The target is a DinB-like domain-containing protein from Balneolaceae.

Target sequence: MKNSDYTYDYLLEAFTQAKETADHLVQNTADDVFLRKPAEDKWSMGEILNHLTQAGNEYLPQIKKGLNKPDEDLPKGSDPFTPNFLFRWFIGQVSPENRRKLPTVAAFEPVEGKAMNKKDVLDGFLKLQDEIIHILKKAKLEQLDLDHIKTRNPIVKFVPMSLTSCFAIQEAHQRRHFEQMRELKERFGA

Starting nanobody, numbered sequentially along the chain: QVQLQESGGGLVQAGGSLRLSCAASGTTSNIIFMGWYRQAPGKERELVAGIFSPGGTYYADSVKSRFTISRDNAKNTVYLQMNSLKPEDTAVYYCAALDPDNLLSLYWGQGTQVTVSS

All structures and binding effects described here are computed, not measured.

We begin with L103T, at a CDR3 leucine that rests against the target's Phe90, Val94 and His173. The variant comes out far behind the starting design in the prediction, with no reliable placement on the target. Threonine is shorter and partly polar, and probably cannot fill this largely hydrophobic site.

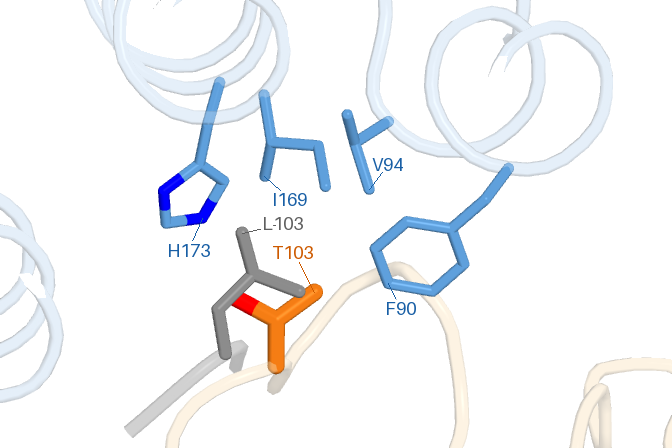
L103T near target Phe90, Val94 and His173, with the old side chain in gray, the new one in orange and target residues in blue. The close-ups each come from a single predicted structure, whose polar contacts are dashed; the discussion ignores those that don't recur across predictions.

L98D puts a carboxylate where the binder's CDR3 leucine meets target Phe90. It ranks far worse, and the complex cannot be modelled with confidence. Burying a charge against an aromatic ring is the likely cost.

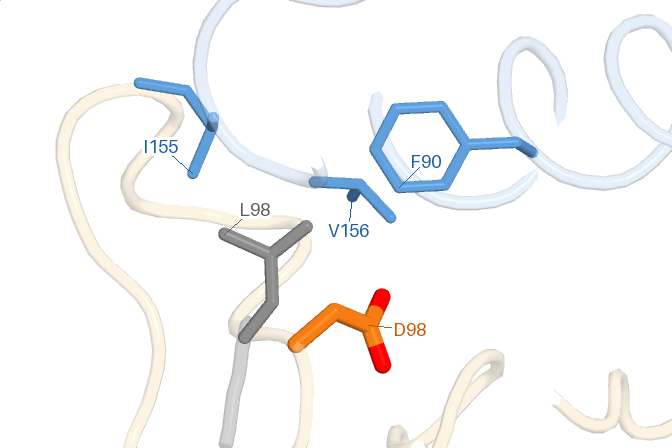
L98D with target Phe90, Ile155 and Val156.

S29I replaces a CDR1 serine that has no consistent contact with the target. The predicted effect is positive, and this variant becomes the reference. The isoleucine has no consistent contact in this model either, so the contacts do not explain the gain.

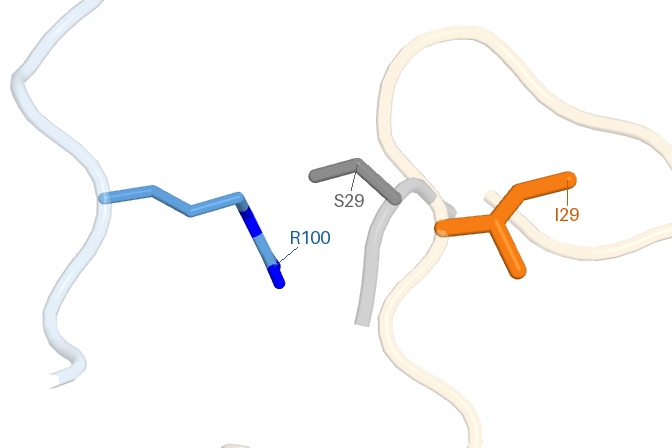
S29I beside target Arg100.

In CDR3, P100E removes a proline lying against target Gln93 and Val94. This is computed to be strongly unfavorable, and no dependable pose emerges. Glutamate frees the backbone and brings a charge next to a valine, either of which could be responsible.

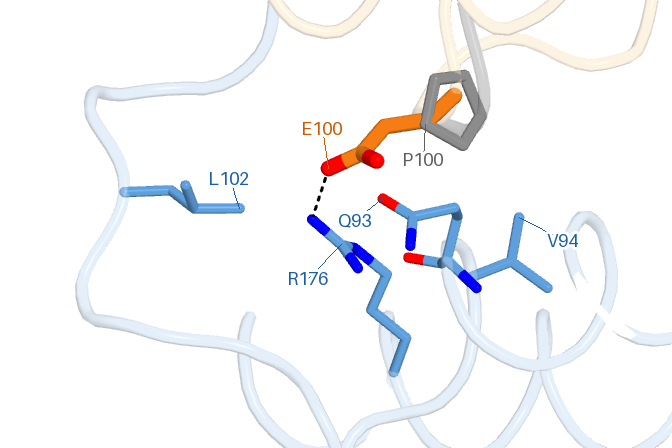
P100E with target Gln93, Val94 and Arg176.

The binder's neighboring Asp101 forms salt bridges to target Arg100 and Arg176, and backbone hydrogen bonds to His51 and His177. D101G, which removes its side chain, ranks worse than the reference. The hydrogen bonds survive and a little packing appears elsewhere, but both salt bridges are gone, which suggests that the charge matters.

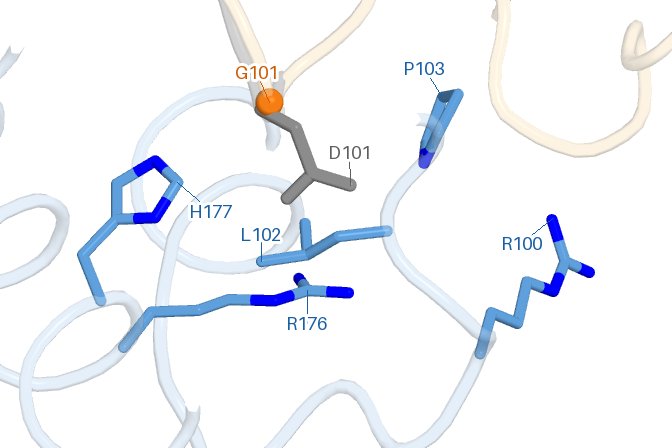
D101G with target Arg100, Arg176 and His177.

D101R reverses the charge that pairs with those two target arginines. The prediction puts it far behind, without a trustworthy pose. A long cation would be expected to repel the groups that aspartate attracts.

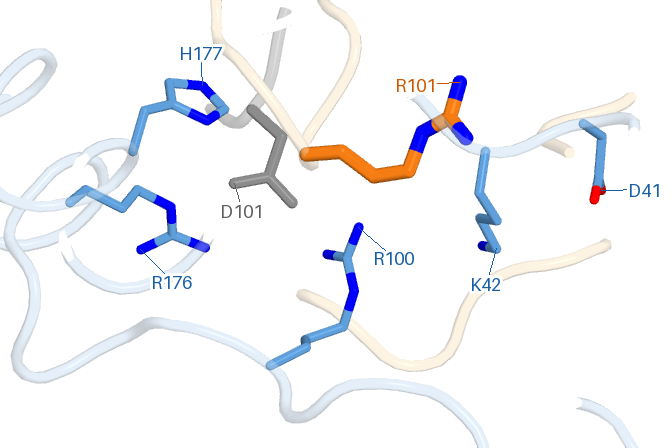
D101R laid onto the earlier design's pose, near target Arg100, Arg176 and His177.

F33Y adds a hydroxyl to the CDR1 ring that touches target Val156. It comes out ahead in the prediction and joins S29I in the reference. Tyr33 reaches target Phe158 as well as Val156. In CDR3, Asp99 gains a salt bridge to target Arg100 and Asn102 meets Trp43, while Pro100 leaves Gln93. The slightly longer aromatic may seat the binder better on this hydrophobic loop.

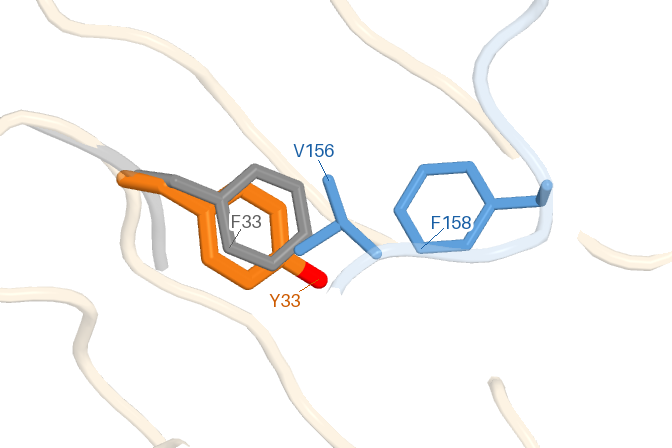
F33Y with target Val156 and Phe158.

P100L changes the binder's proline, which now sits against target Val94 and Arg176. The predicted effect is negative. Leucine touches Gln93 and Val94, but three other CDR3 contacts disappear: Leu98 with target Phe90, Asp99 with Arg100, and the Asp101 backbone bond to His51. Proline seems to shape the loop for its neighbors.

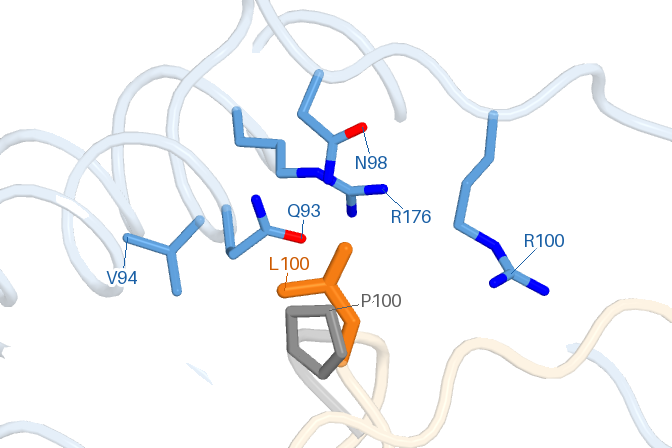
P100L with target Gln93, Val94, Arg100 and Arg176.

Another proline, in CDR2, lies against target Trp89, and P54L turns it into leucine. This variant ranks worse. Leucine still meets Trp89, yet the binder loses the contacts of Tyr58 with target Val159, Asp99 with Arg100 and Asn102 with His51. A less constrained turn may let the binder shift.

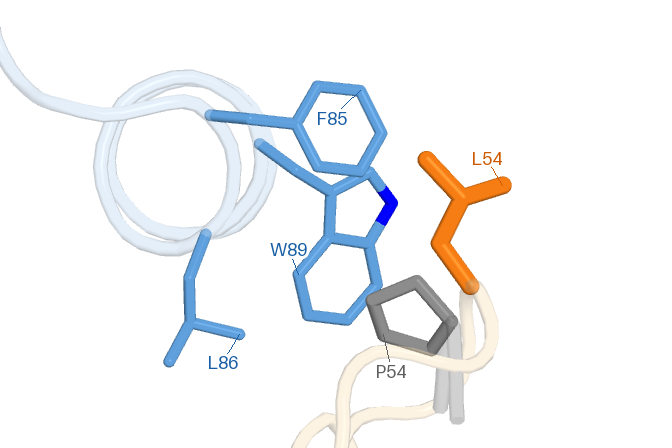
P54L with target Phe85, Leu86 and Trp89.

P100V tries a compact, branched side chain in place of the proline against target Val94 and Arg176. It falls behind the reference in the prediction. Valine touches Gln93 and Val94, as leucine did, while the binder's Asp99 and Asp101 both let go of target Arg100, and Asp101 loses its bond to His51. Hydrophobicity alone apparently cannot replace the ring.

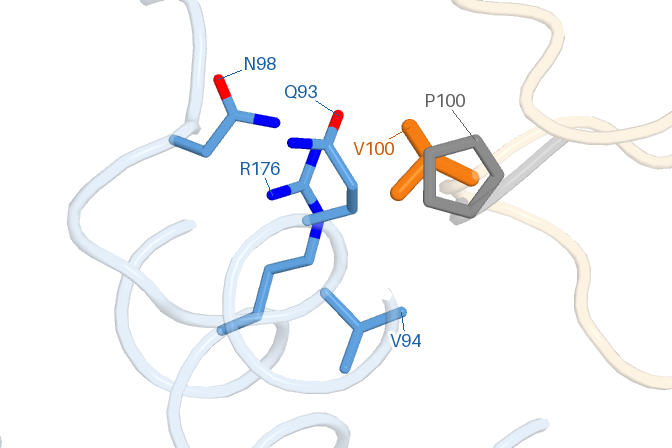
P100V with target Gln93, Val94 and Arg176.

F52L alters a CDR2 phenylalanine nestled among target Leu86, Trp89, Phe90 and Val159. The computed effect is strongly negative. Leucine keeps only Leu86, and the binder also loses the contacts of Ser53 with target Trp89, Tyr58 with Val159 and Asp99 with Arg100. A broad, flat ring is probably needed to span this patch.

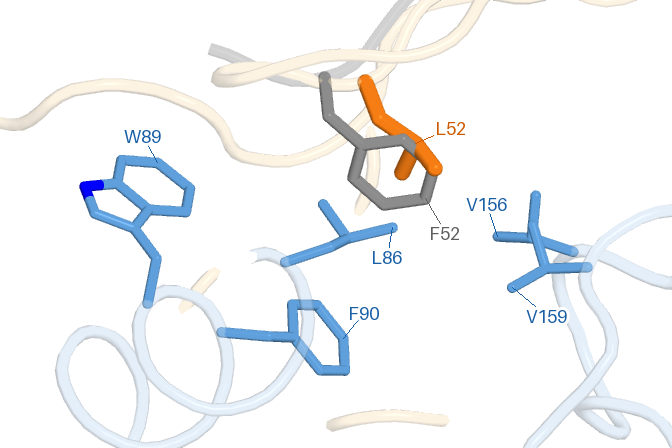
F52L with target Leu86, Trp89, Phe90 and Val159.

Nearby, Y58I replaces the binder tyrosine that covers target Phe158 and Val159. The variant ranks much worse. Isoleucine holds only Val159, the binder's Phe52 pulls away from that valine, and both salt bridges to target Arg100 are lost. Tyr58 and Phe52 appear to work together as one aromatic surface.

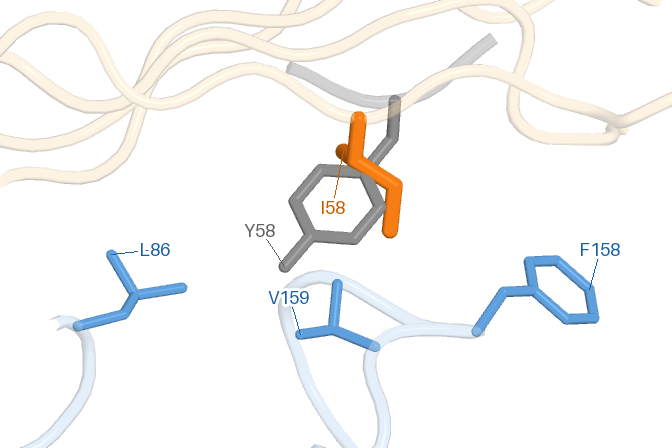
Y58I with target Leu86, Phe158 and Val159.

L103W enlarges the binder side chain that sits against target Phe90, Val94 and His173. It is computed to be unfavorable. Tryptophan trades His173 for Gln93, while the binder's Ile32 loses target Gln93, Pro100 loses Val94 and Asp99 loses Arg100. A new hydrogen bond from framework Tyr37 to the target's Val156 backbone does not compensate. Taken with the threonine result, this suggests a hydrophobic site of about leucine's size.

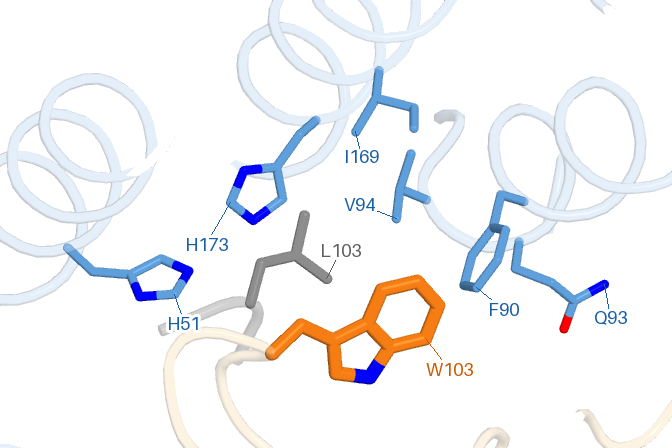
L103W with target Phe90, Gln93, Val94 and His173.

L104V shortens the next CDR3 residue, which lies on the target helix at His51, Gln54 and Ala55. It ranks better and is carried into the reference. Valine keeps all three contacts, and the binder's Leu103 gains a backbone hydrogen bond to target His51, although Asn102 leaves Trp43. The smaller side chain may let the loop settle closer to the helix.

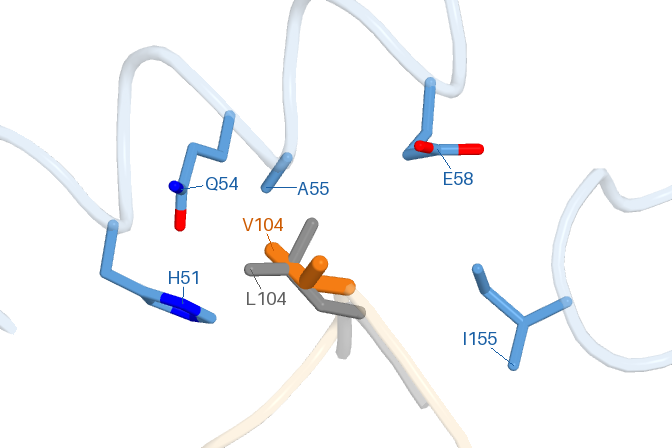
L104V with target His51, Gln54 and Ala55.

D101A cuts back the binder's aspartate, which now packs against target His177 in addition to making its salt bridges and backbone bonds. The predicted effect is large and negative. The backbone bonds of residue 101 persist, but its salt bridges go, as do the links from binder Asp99 to target Arg100 and from Leu103 to His51. New packing on target Gln93 and Phe108 seems a poor exchange for the charge.

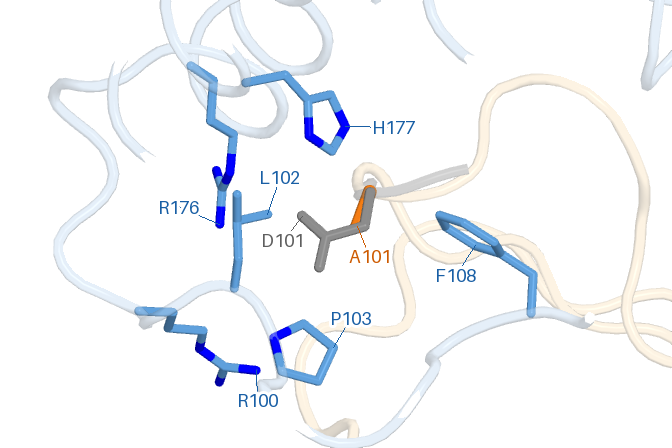
D101A with target Arg100, Phe108, Arg176 and His177.

D101V puts a branched hydrophobe in place of the same aspartate between target Arg100 and Arg176. It comes out well behind in the prediction. The backbone now bonds to His51 and His173, no salt bridge to either arginine remains, and the binder's Phe52 and Asn102 lose target Trp89 and His51, respectively. Every replacement here removes the negative charge, the likely common cause, though the contacts do not clearly explain why glycine costs less.

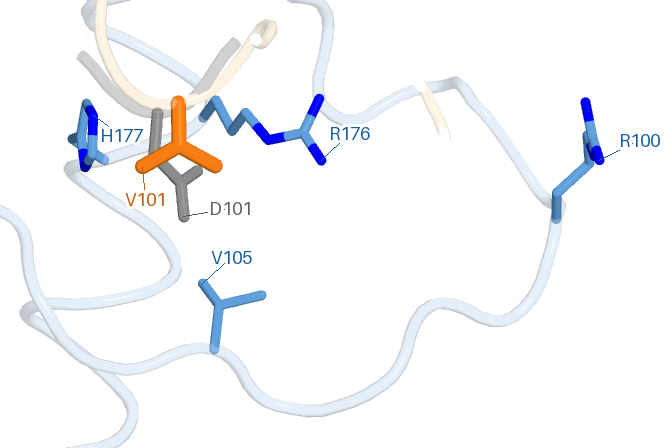
D101V with target Arg100, Arg176 and His177.

V104A trims the binder valine lying against target His51, Gln54 and Ala55. The ranking is essentially unchanged, and the reference keeps valine. Alanine retains Gln54 and Ala55. The binder's Tyr33 and Tyr58 lose target Phe158, while Tyr37 bonds to the Val156 backbone and Asn102 regains Trp43. These changes may offset one another, and bulk at 104 appears unnecessary.

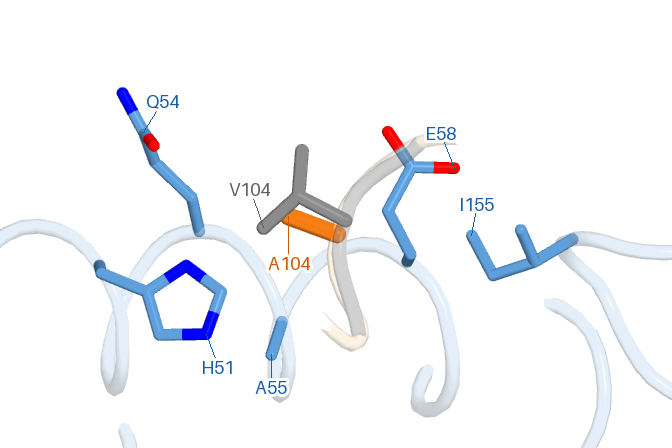
V104A with target His51, Gln54 and Ala55.

I29L swaps isomers at the binder's Ile29, which in the current reference does touch target Arg100. The computed effect is neutral, so isoleucine stays. Leucine only grazes the arginine, and the binder's Thr28 moves against it instead. The exact shape of this side chain seems to matter little.

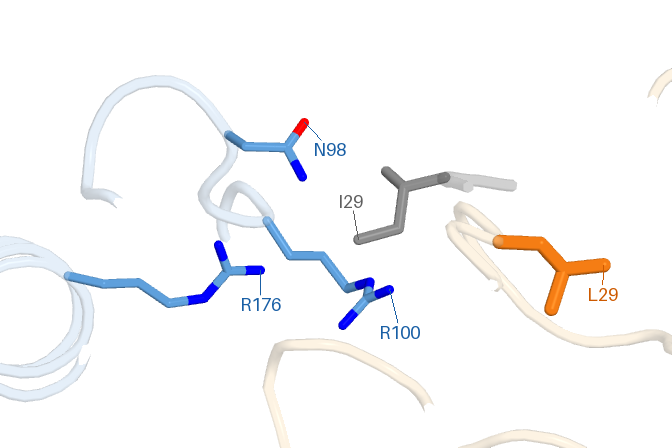
I29L with target Asn98, Arg100 and Arg176.

The best design overall carries S29I/F33Y/L104V. It ranks far better than the starting nanobody, and its interface is predicted with confidence.

Final sequence: QVQLQESGGGLVQAGGSLRLSCAASGTTINIIYMGWYRQAPGKERELVAGIFSPGGTYYADSVKSRFTISRDNAKNTVYLQMNSLKPEDTAVYYCAALDPDNLVSLYWGQGTQVTVSS

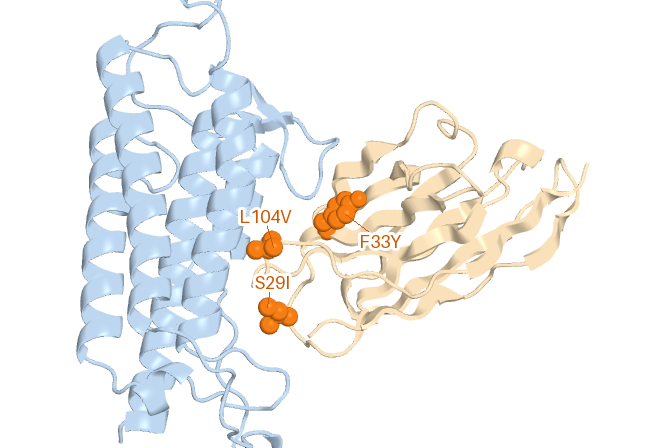
The final complex, with the target in pale blue, the binder in pale orange and the side chains that differ from the start as orange spheres.

For this target, the predictions favor a binder that covers a hydrophobic surface and supplies a well-placed negative charge beside it. The surface, running from target Leu86, Trp89 and Phe90 to Val156, Phe158 and Val159, is best matched by aromatics at binder positions 33, 52 and 58, with tyrosine preferred to phenylalanine at 33. Leucines at 98 and 103 suit target Phe90. The charge comes from binder Asp101, which pairs with target Arg100 and Arg176 while its backbone bonds to His51 and His177, and Asp99 adds a further salt bridge to Arg100.

The predictions also favor keeping the binder's prolines at 54 and 100, a small side chain such as valine or alanine at 104, and isoleucine or leucine at 29. They weigh against neutralizing or reversing the charge at 101, placing acids at 98 or 100, exchanging the rings at 52 and 58 for aliphatic groups, and making 103 either small and polar or as bulky as tryptophan.